Side-chain swaps in a minibinder against endoribonuclease YbeY

The target was endoribonuclease YbeY from the Parcubacteria group.

Target sequence: MMNRIAVFSSRKKLKKYERQILALAQRVFFFLRKGNVAVEFFLLDESQMRRINRRFGKKDKVTNVLSFVEPKDFIYPPELFSKKVGRVNPASRFKRAGEIYLCPDFIVKKKQSFELMVVHGILHLLGYGHRNRKERARMERKEEKILKFLTEKRFS

Starting binder sequence: MDFEERVREAIEDLIERARRIKDEDELEREILEALKELGMSERAAEILVDAFVLAIKAGDDRKIERLLDALRRLVVEAFGPD

Co-folded model of the target and the binder:
């Protein structure tokens, strides 16, 4: 099962989290039996997260994770492709799922779980929500199962 | 010309143009637009633009090179061939 998972940080101090987040994301998609998706993770410091949350998340404050589903009207960058490839990348098996923004220092400061934040972010991209009690309970049950899977190898 | 070469050329062109811009607001706008043309979302471009502007204004070639490598990797991983 193959996915395209990119993890990016513009801050040198945040690069130490990239491998951990990549490995977690790969295991989450493996558990979910979900393949052929492309996902981008952005690791932010607190000021960057506050800015993104203010501009695109509706709150002027730092938070732990934000997820943005890939818009249906996404267009591959035409300057990077020949005219023959300009509409859709037909050679790619990966469907773009969206972007997940994480603030590792805030997560650590609040003593929260990287595992839970990665799981939470991915489930949002896959259509899980918590608009009502039923959806929230369904998402929480799924999160619990994935977290159990993720922690099993900690004792091997 | 393959995809990775096109990415390298686009990034090199961006930096060549950016180094010639003295007005900070104009520099920010140019970098933001170029990032969007490379396929960066508005959100991702917001994250990257400040780092590029600061590095370019400081003449910090090492930081610029690191940012270019990270940008190239992101673009290739996001849109490159399987």
């Amino acid at each position: 099962m193959m996915n395209r998972i990119a993890v990016f940080s513009s801050r040198k101090k945040l690069k130490k989290y990239e491998r951990q987040i990549l490995a977690l994301a790969q295991r989450v998609f493996f558990f979910l039996r979900k393949g052929n998706v492309a996902v981008e993770f952005f690791l932010l410091d607190e000021s960057q997260m506050r800015r993104i949350n203010r501009r695109f998340g509706k709150k002027d404050k730092v938070t732990n994770v934000l997820s943005f589903v890939e818009p249906k009207d996404f267009i591959y960058p035409p300057e990077l492709f020949s005219k023959k490839v300009g509409r859709v990348n037909p050679a790619s098996r990966f469907k773009r799922a969206g972007e997940i923004y994480l603030c590792p220092d805030f997560i650590v400061k609040k003593k929260q779980s990287f595992e839970l934040m990665v799981v939470h972010g991915i489930l949002h991209l896959l259509g899980y929500g918590h608009r009502n009690r039923k959806e929230r309970a369904r998402m929480e049950r799924k999160e619990e199962k994935i977290l159990k899977f993720l922690t099993e190898k900690r004792f091997s | 010309m393959d995809f990775e070469e096109r990415v390298r050329e686009a990034i090199e062109d961006l930096i060549e143009r950016a180094r010639r811009i003295k007005d900070e607001d104009e520099l920010e706008r140019e970098i933001l637009e170029a990032l969007k043309e490379l396929g960066m979302s508005e959100r991702a471009a917001e994250i990257l633009v400040d780092a590029f502007v600061l590095a370019i204004k400081a003449g910090d070639d090492r930081k610029i090179e690191r940012l270019l490598d990270a940008l190239r990797r992101l673009v290739v991983e996001a849109f490159g061939p399987d």

All structures and binding effects described here were predicted by a model, and experiments might show something different.

The first variant combined V7→A, L48→D and E77→Q, and its predicted affinity declined from that of the starting design. Binder L48, in helix 3, had rested against target F8, whereas the aspartate made hydrogen bonds to target S10 and Q48 and a salt bridge to R11. The smaller A7 in helix 1 lost target L80, while Q77 in helix 4 kept its contacts and added a hydrogen bond to the backbone of target V7. The new polar contacts may not have repaid the lost hydrophobic packing, though no single swap could be blamed.

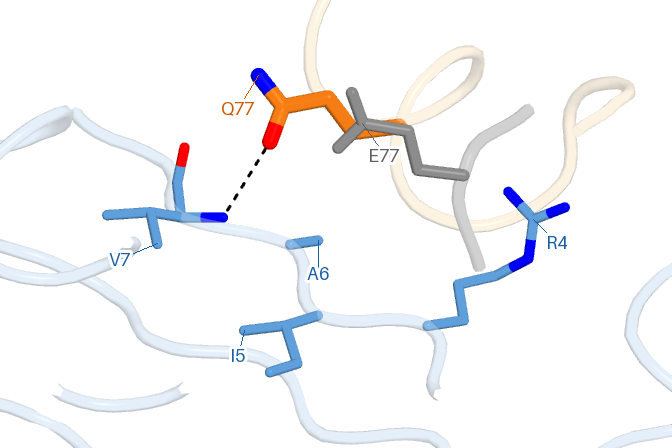
E77→Q beside target R4, I5, A6 and V7, with the old side chain gray, the new one orange and target residues blue. These views use one predicted model apiece and draw its polar contacts as dashes; a bond that most other predictions lack is treated as absent in the text.

A44→G, R73→L and V75→L, when placed in the starting design, shifted predicted binding sharply for the worse. The model could not place this variant reliably, so only the old contacts offered clues. Binder A44 in helix 3 had sat against target F42. In helix 4, R73 had bonded to target E18 and the backbone of V7, and V75 had only grazed target L80. Removing packing and polar contacts at once may have been too much.

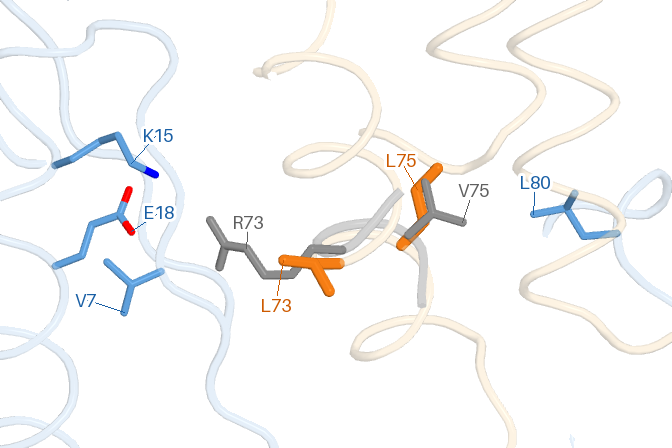
R73→L and V75→L laid onto the earlier pose, near target V7, K15, E18 and L80.

F79→W, at the end of helix 4, was likely a setback for binding. The phenylalanine had nestled among target F74, Y76, P77 and R96. Tryptophan exchanged target F74 for I75 and F81, and binder helix 1 lost its contacts with target L80. The larger ring may have required the surrounding surface to rearrange. The starting design remained the best design so far.

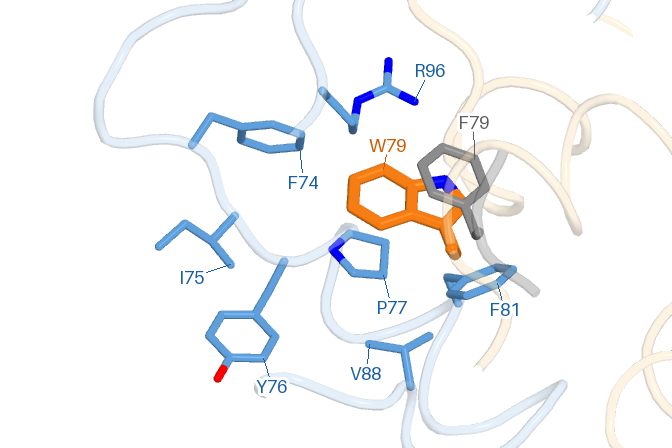
F79→W among target F74, I75, Y76, P77, F81, V88 and R96.

Relative to the starting design, R66→F strengthened the modelled association with the target. The arginine, in helix 4, had hardly reached target K12, but the phenylalanine lay against target R11, K12 and K15. Arginine and lysine carry their charges on long hydrocarbon stems, so a ring can pack along them without the repulsion another arginine would meet. That probably explained the gain, which also came with a salt bridge from binder E42 to target R55. This variant became the best design so far, and F66 was carried forward.

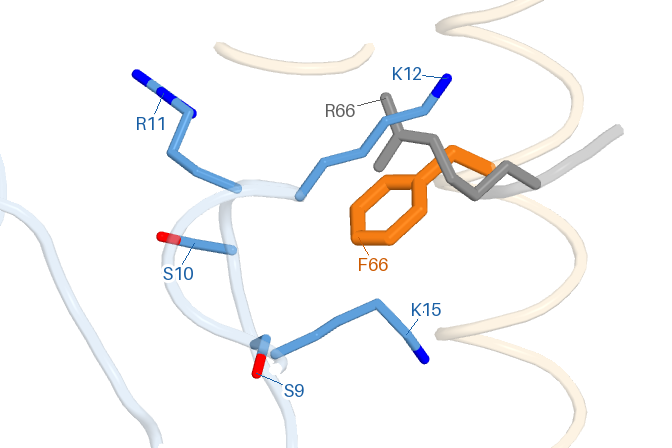
R66→F beside target S9, S10, R11, K12 and K15.

Introducing F79→Y into that design greatly lowered its predicted affinity. The phenylalanine had touched target F74, Y76, P77, F81 and R96, of which tyrosine kept only P77, while adding V88. Binder F3, V7 and L38 also came away from target L80. Tyrosine differs by only a hydroxyl, but burying that group without a partner is costly, which may have driven the ring from this largely nonpolar cluster.

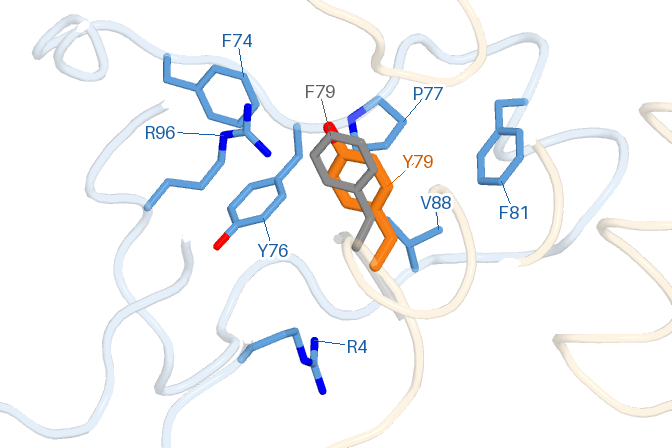
F79→Y with target F74, Y76, P77, F81, V88 and R96.

For A51→S, K63→A and E77→V together, the affinity prediction was a decline from the best design so far. Binder S51 in helix 3 gained a hydrogen bond to target Q48, and position 63 had no lasting contact in either form. Valine at 77 still touched target A6 but lost the backbone hydrogen bond to target R4, and helix 1 traded target L80 for V85. These contacts did not reveal which swap was responsible.

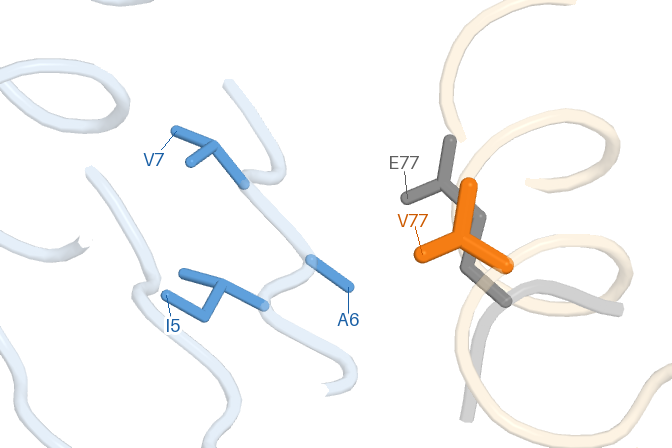
E77→V beside target I5, A6 and V7.

R43→A, when placed in the best design so far, shifted computed binding very unfavorably. Binder R43, early in helix 3, had done two jobs, lying against the rings of target F56, F68 and Y101 and forming a salt bridge with target E99. Alanine has neither the reach nor the charge, and the variant had no dependable bound position. Since this was a lone swap, it marked R43 as a probable anchor.

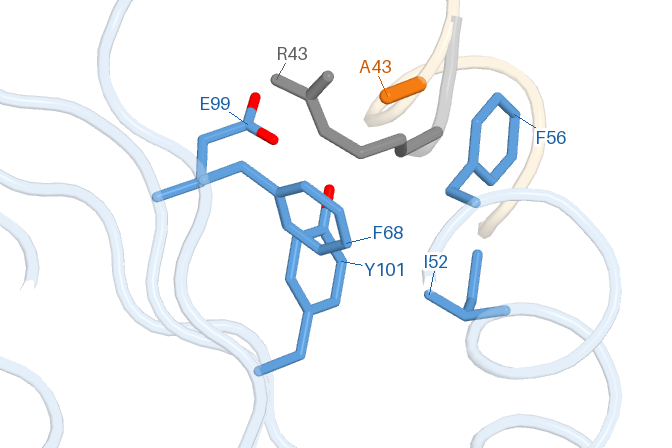
R43→A laid onto the earlier pose, among target I52, F56, F68, E99 and Y101.

The combination of A44→M, A70→I and L74→Y was likely a step backward. All three enlarged binder residues facing the target strands that carry F8 and F42. Binder M44 kept the alanine's contacts and Y74 added target E40, but I70 only skimmed target F8, where alanine had packed. Helix 1 also lost target L80 and F81. This close-fitting face may have had too little room for so much added bulk.

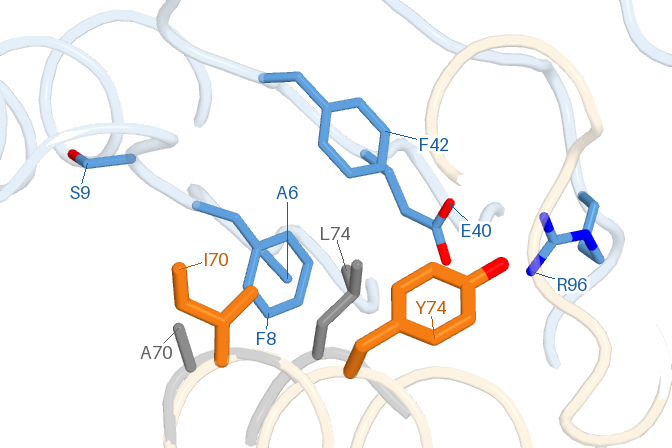
L74→Y and A70→I facing target A6, F8, S9, E40 and F42.

Relative to the best design so far, G39→T, E42→R and L71→H greatly weakened the predicted association, and no trustworthy complex emerged. Binder E42 had paired with target R55 and touched F56, while G39 and L71 had been at the margins of the interface. Threonine might have strained the loop before helix 3, or histidine might have disturbed the packing of helix 4, but neither idea could be checked against new contacts.

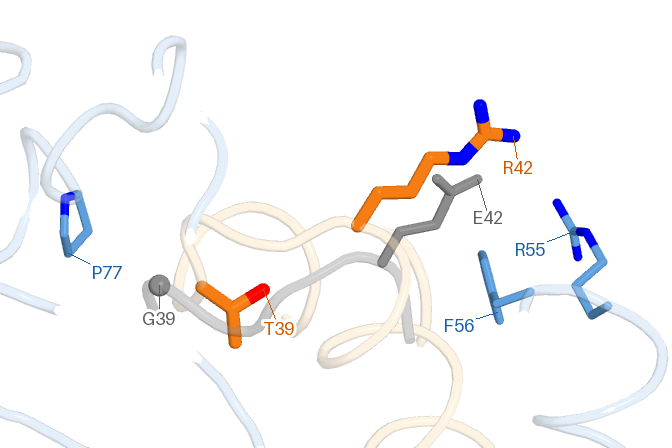
G39→T and E42→R laid onto the earlier pose, near target R55, F56 and P77.

Introducing E42→R alone kept predicted affinity about level with the best design so far, and the swap was not retained. The arginine, at the start of helix 3, still leaned on target F56. The salt bridge to target R55 disappeared, as did the one from binder E46 to target R51. Those charge pairs apparently contributed little, which suggested that the previous variant's decline involved G39→T or L71→H.

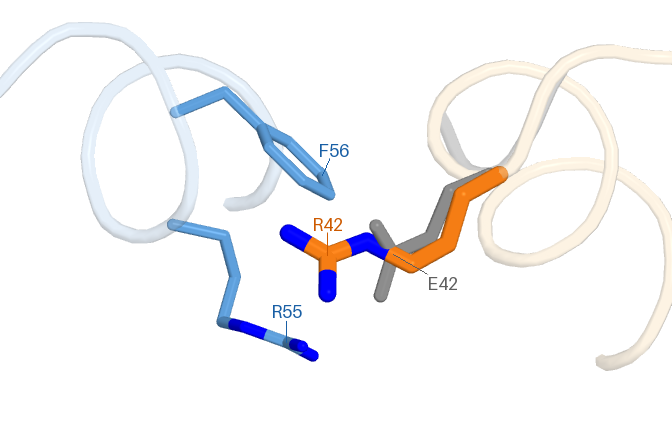
E42→R beside target R55 and F56.

For R73→E, the computed affinity was below that of the best design so far. Binder R73 had sat near the like charge of target K15, and glutamate turned that encounter into a salt bridge, so the local contacts did not explain the result. One possibility was repulsion from target E18, the arginine's partner in the starting design. Farther away, helix 1 lost its packing against target L80 and F81.

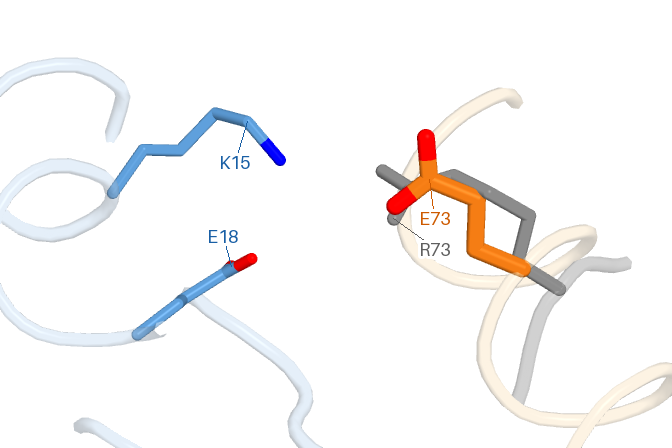
R73→E with target K15 and E18.

A44→G, placed by itself in the best design so far, moved predicted binding steeply downward. Glycine preserved the backbone hydrogen bond to target Y101 but lost the contact with target F42, and binder F3, V7 and L38 left target L80. The alanine's methyl group probably filled a small space against the F42 ring. Glycine's flexibility may also have loosened helix 3 right beside the R43 anchor.

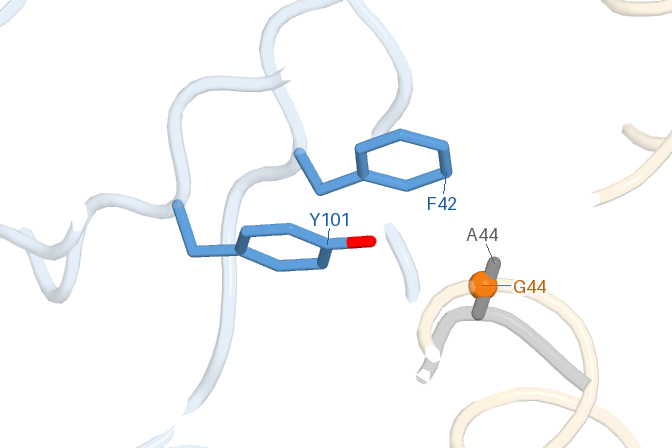
A44→G beside target F42 and Y101.

E77→I was likely a wash, and was not carried forward. Like the earlier valine, isoleucine stayed against target A6 and gave up the backbone hydrogen bond to target R4, so that bond seemed dispensable. Binder F3, V7 and L38 again parted from target L80, with helix 1 settling on V85. Because this happened at no clear cost, losing L80 was a poor explanation by itself for the earlier declines.

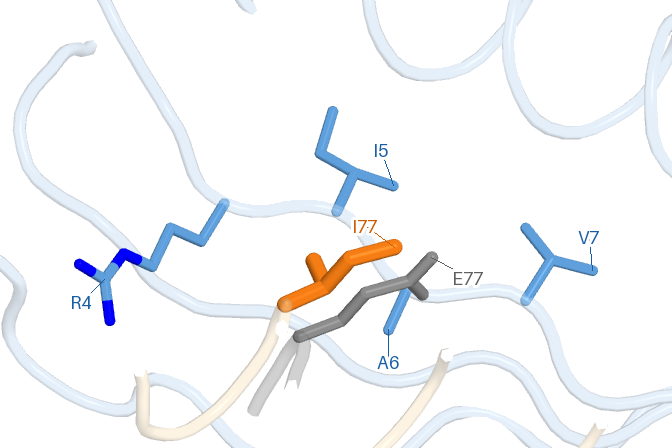
E77→I along target R4, I5, A6 and V7.

Relative to the best design so far, A44→R, R73→Y and F79→R severely weakened the modelled association, leaving the binder's placement uncertain. Long, charged side chains replaced both the small alanine against target F42 and the ring among target F74, Y76, P77 and F81, while position 73 lost its charge. Each position had already been sensitive to a single swap, so any of the three could have contributed.

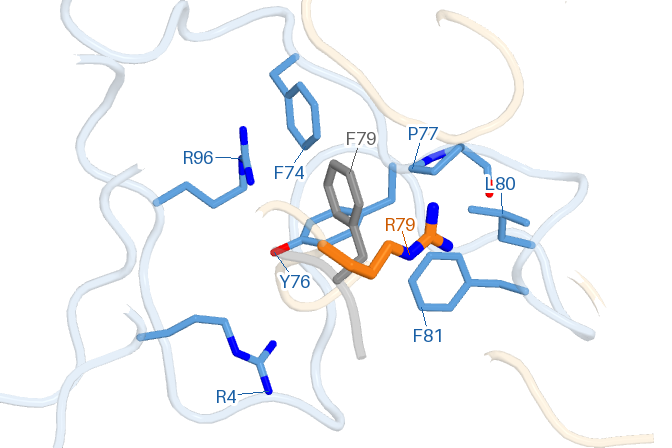
F79→R laid onto the earlier pose, among target F74, Y76, P77, L80, F81 and R96.

Introducing L38→M, A51→S and A78→M raised predicted affinity over the best design so far. Binder A78 in helix 4 had touched only target E40. Methionine stretched across target A6, A38, V39 and E40 and made a backbone hydrogen bond to R4, its flexible chain plausibly suiting the surface of these strands. Binder S51 formed hydrogen bonds with target R11 and Q48, where alanine had merely brushed R11. M38 in helix 2 had less contact with target L80 than leucine had. The added packing at 78 was an appealing explanation, but no swap was tested alone, and S51 had also appeared in a weaker variant. All three were carried forward.

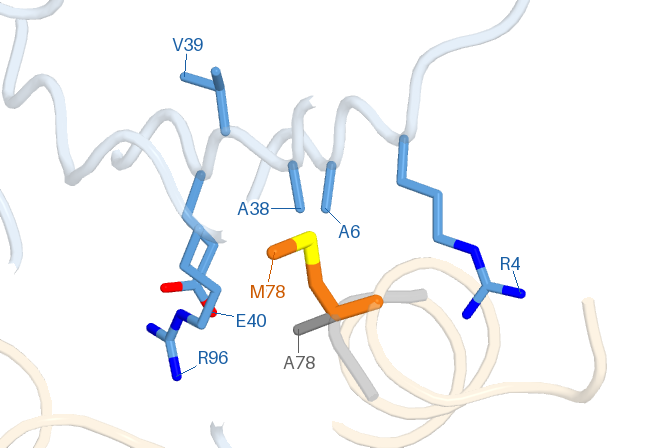
A78→M against target R4, A6, A38, V39, E40 and R96.

For L74→F, predicted affinity showed no real departure from the best design so far. The ring, in helix 4, kept the leucine's contacts with target F8 and F42 and added A6 and E40, while binder M78 lost target V39. The two binder side chains may have been sharing the same surface, leaving little net gain. Leucine was retained.

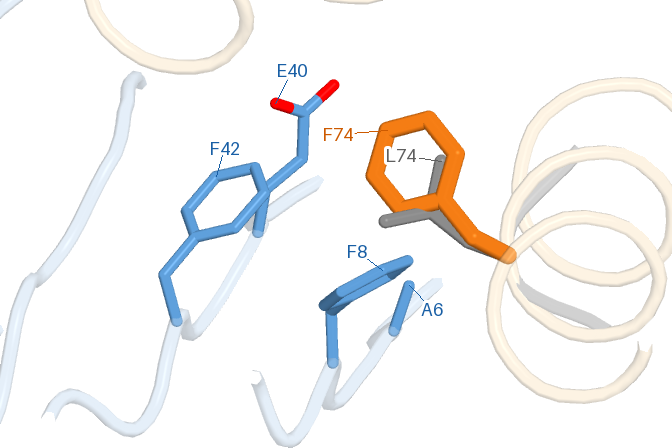
L74→F facing target A6, F8, E40 and F42.

The best design overall carried L38→M, A51→S, R66→F and A78→M. It was predicted to bind far better than the starting design, and its interface was modelled with confidence.

Final binder sequence: MDFEERVREAIEDLIERARRIKDEDELEREILEALKEMGMSERAAEILVDSFVLAIKAGDDRKIEFLLDALRRLVVEMFGPD

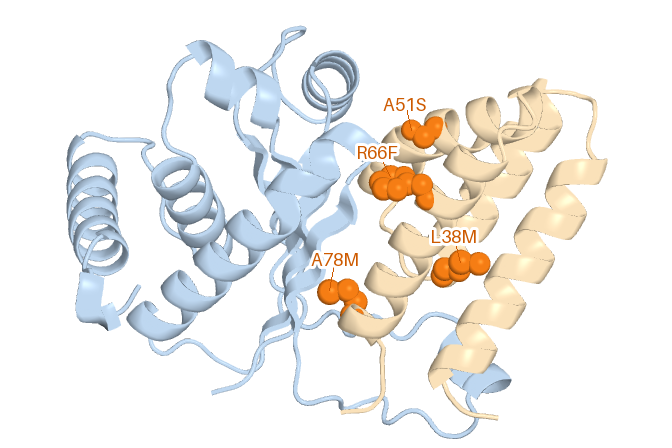
The whole final complex, with the target pale blue, the binder pale orange and side chains that differ from the start as orange spheres.

The predictions favored a binder that held this target mainly through helices 3 and 4. Single swaps argued most strongly for arginine at 43, reaching target E99 past aromatic rings, alanine at 44 against target F42, and phenylalanine at 79 near target Y76 and F81. They also favored phenylalanine over arginine at 66, along target R11, K12 and K15, and arginine over glutamate at 73, near target E18. With less certainty, combined swaps supported methionine at 78 across the target's strands, serine at 51 beside target R11 and Q48, and keeping the nonpolar L48 and A70 on target F8.

The binder tolerated arginine at 42, phenylalanine at 74 and isoleucine at 77, each without predicted benefit. The changes to avoid were trimming 43 or 44, enlarging the ring at 79 or giving it a hydroxyl, and adding bulk at 44, 70 and 74 together. New salt bridges were an unreliable guide, whereas both predicted gains came with added side-chain packing at positions that had previously made little contact.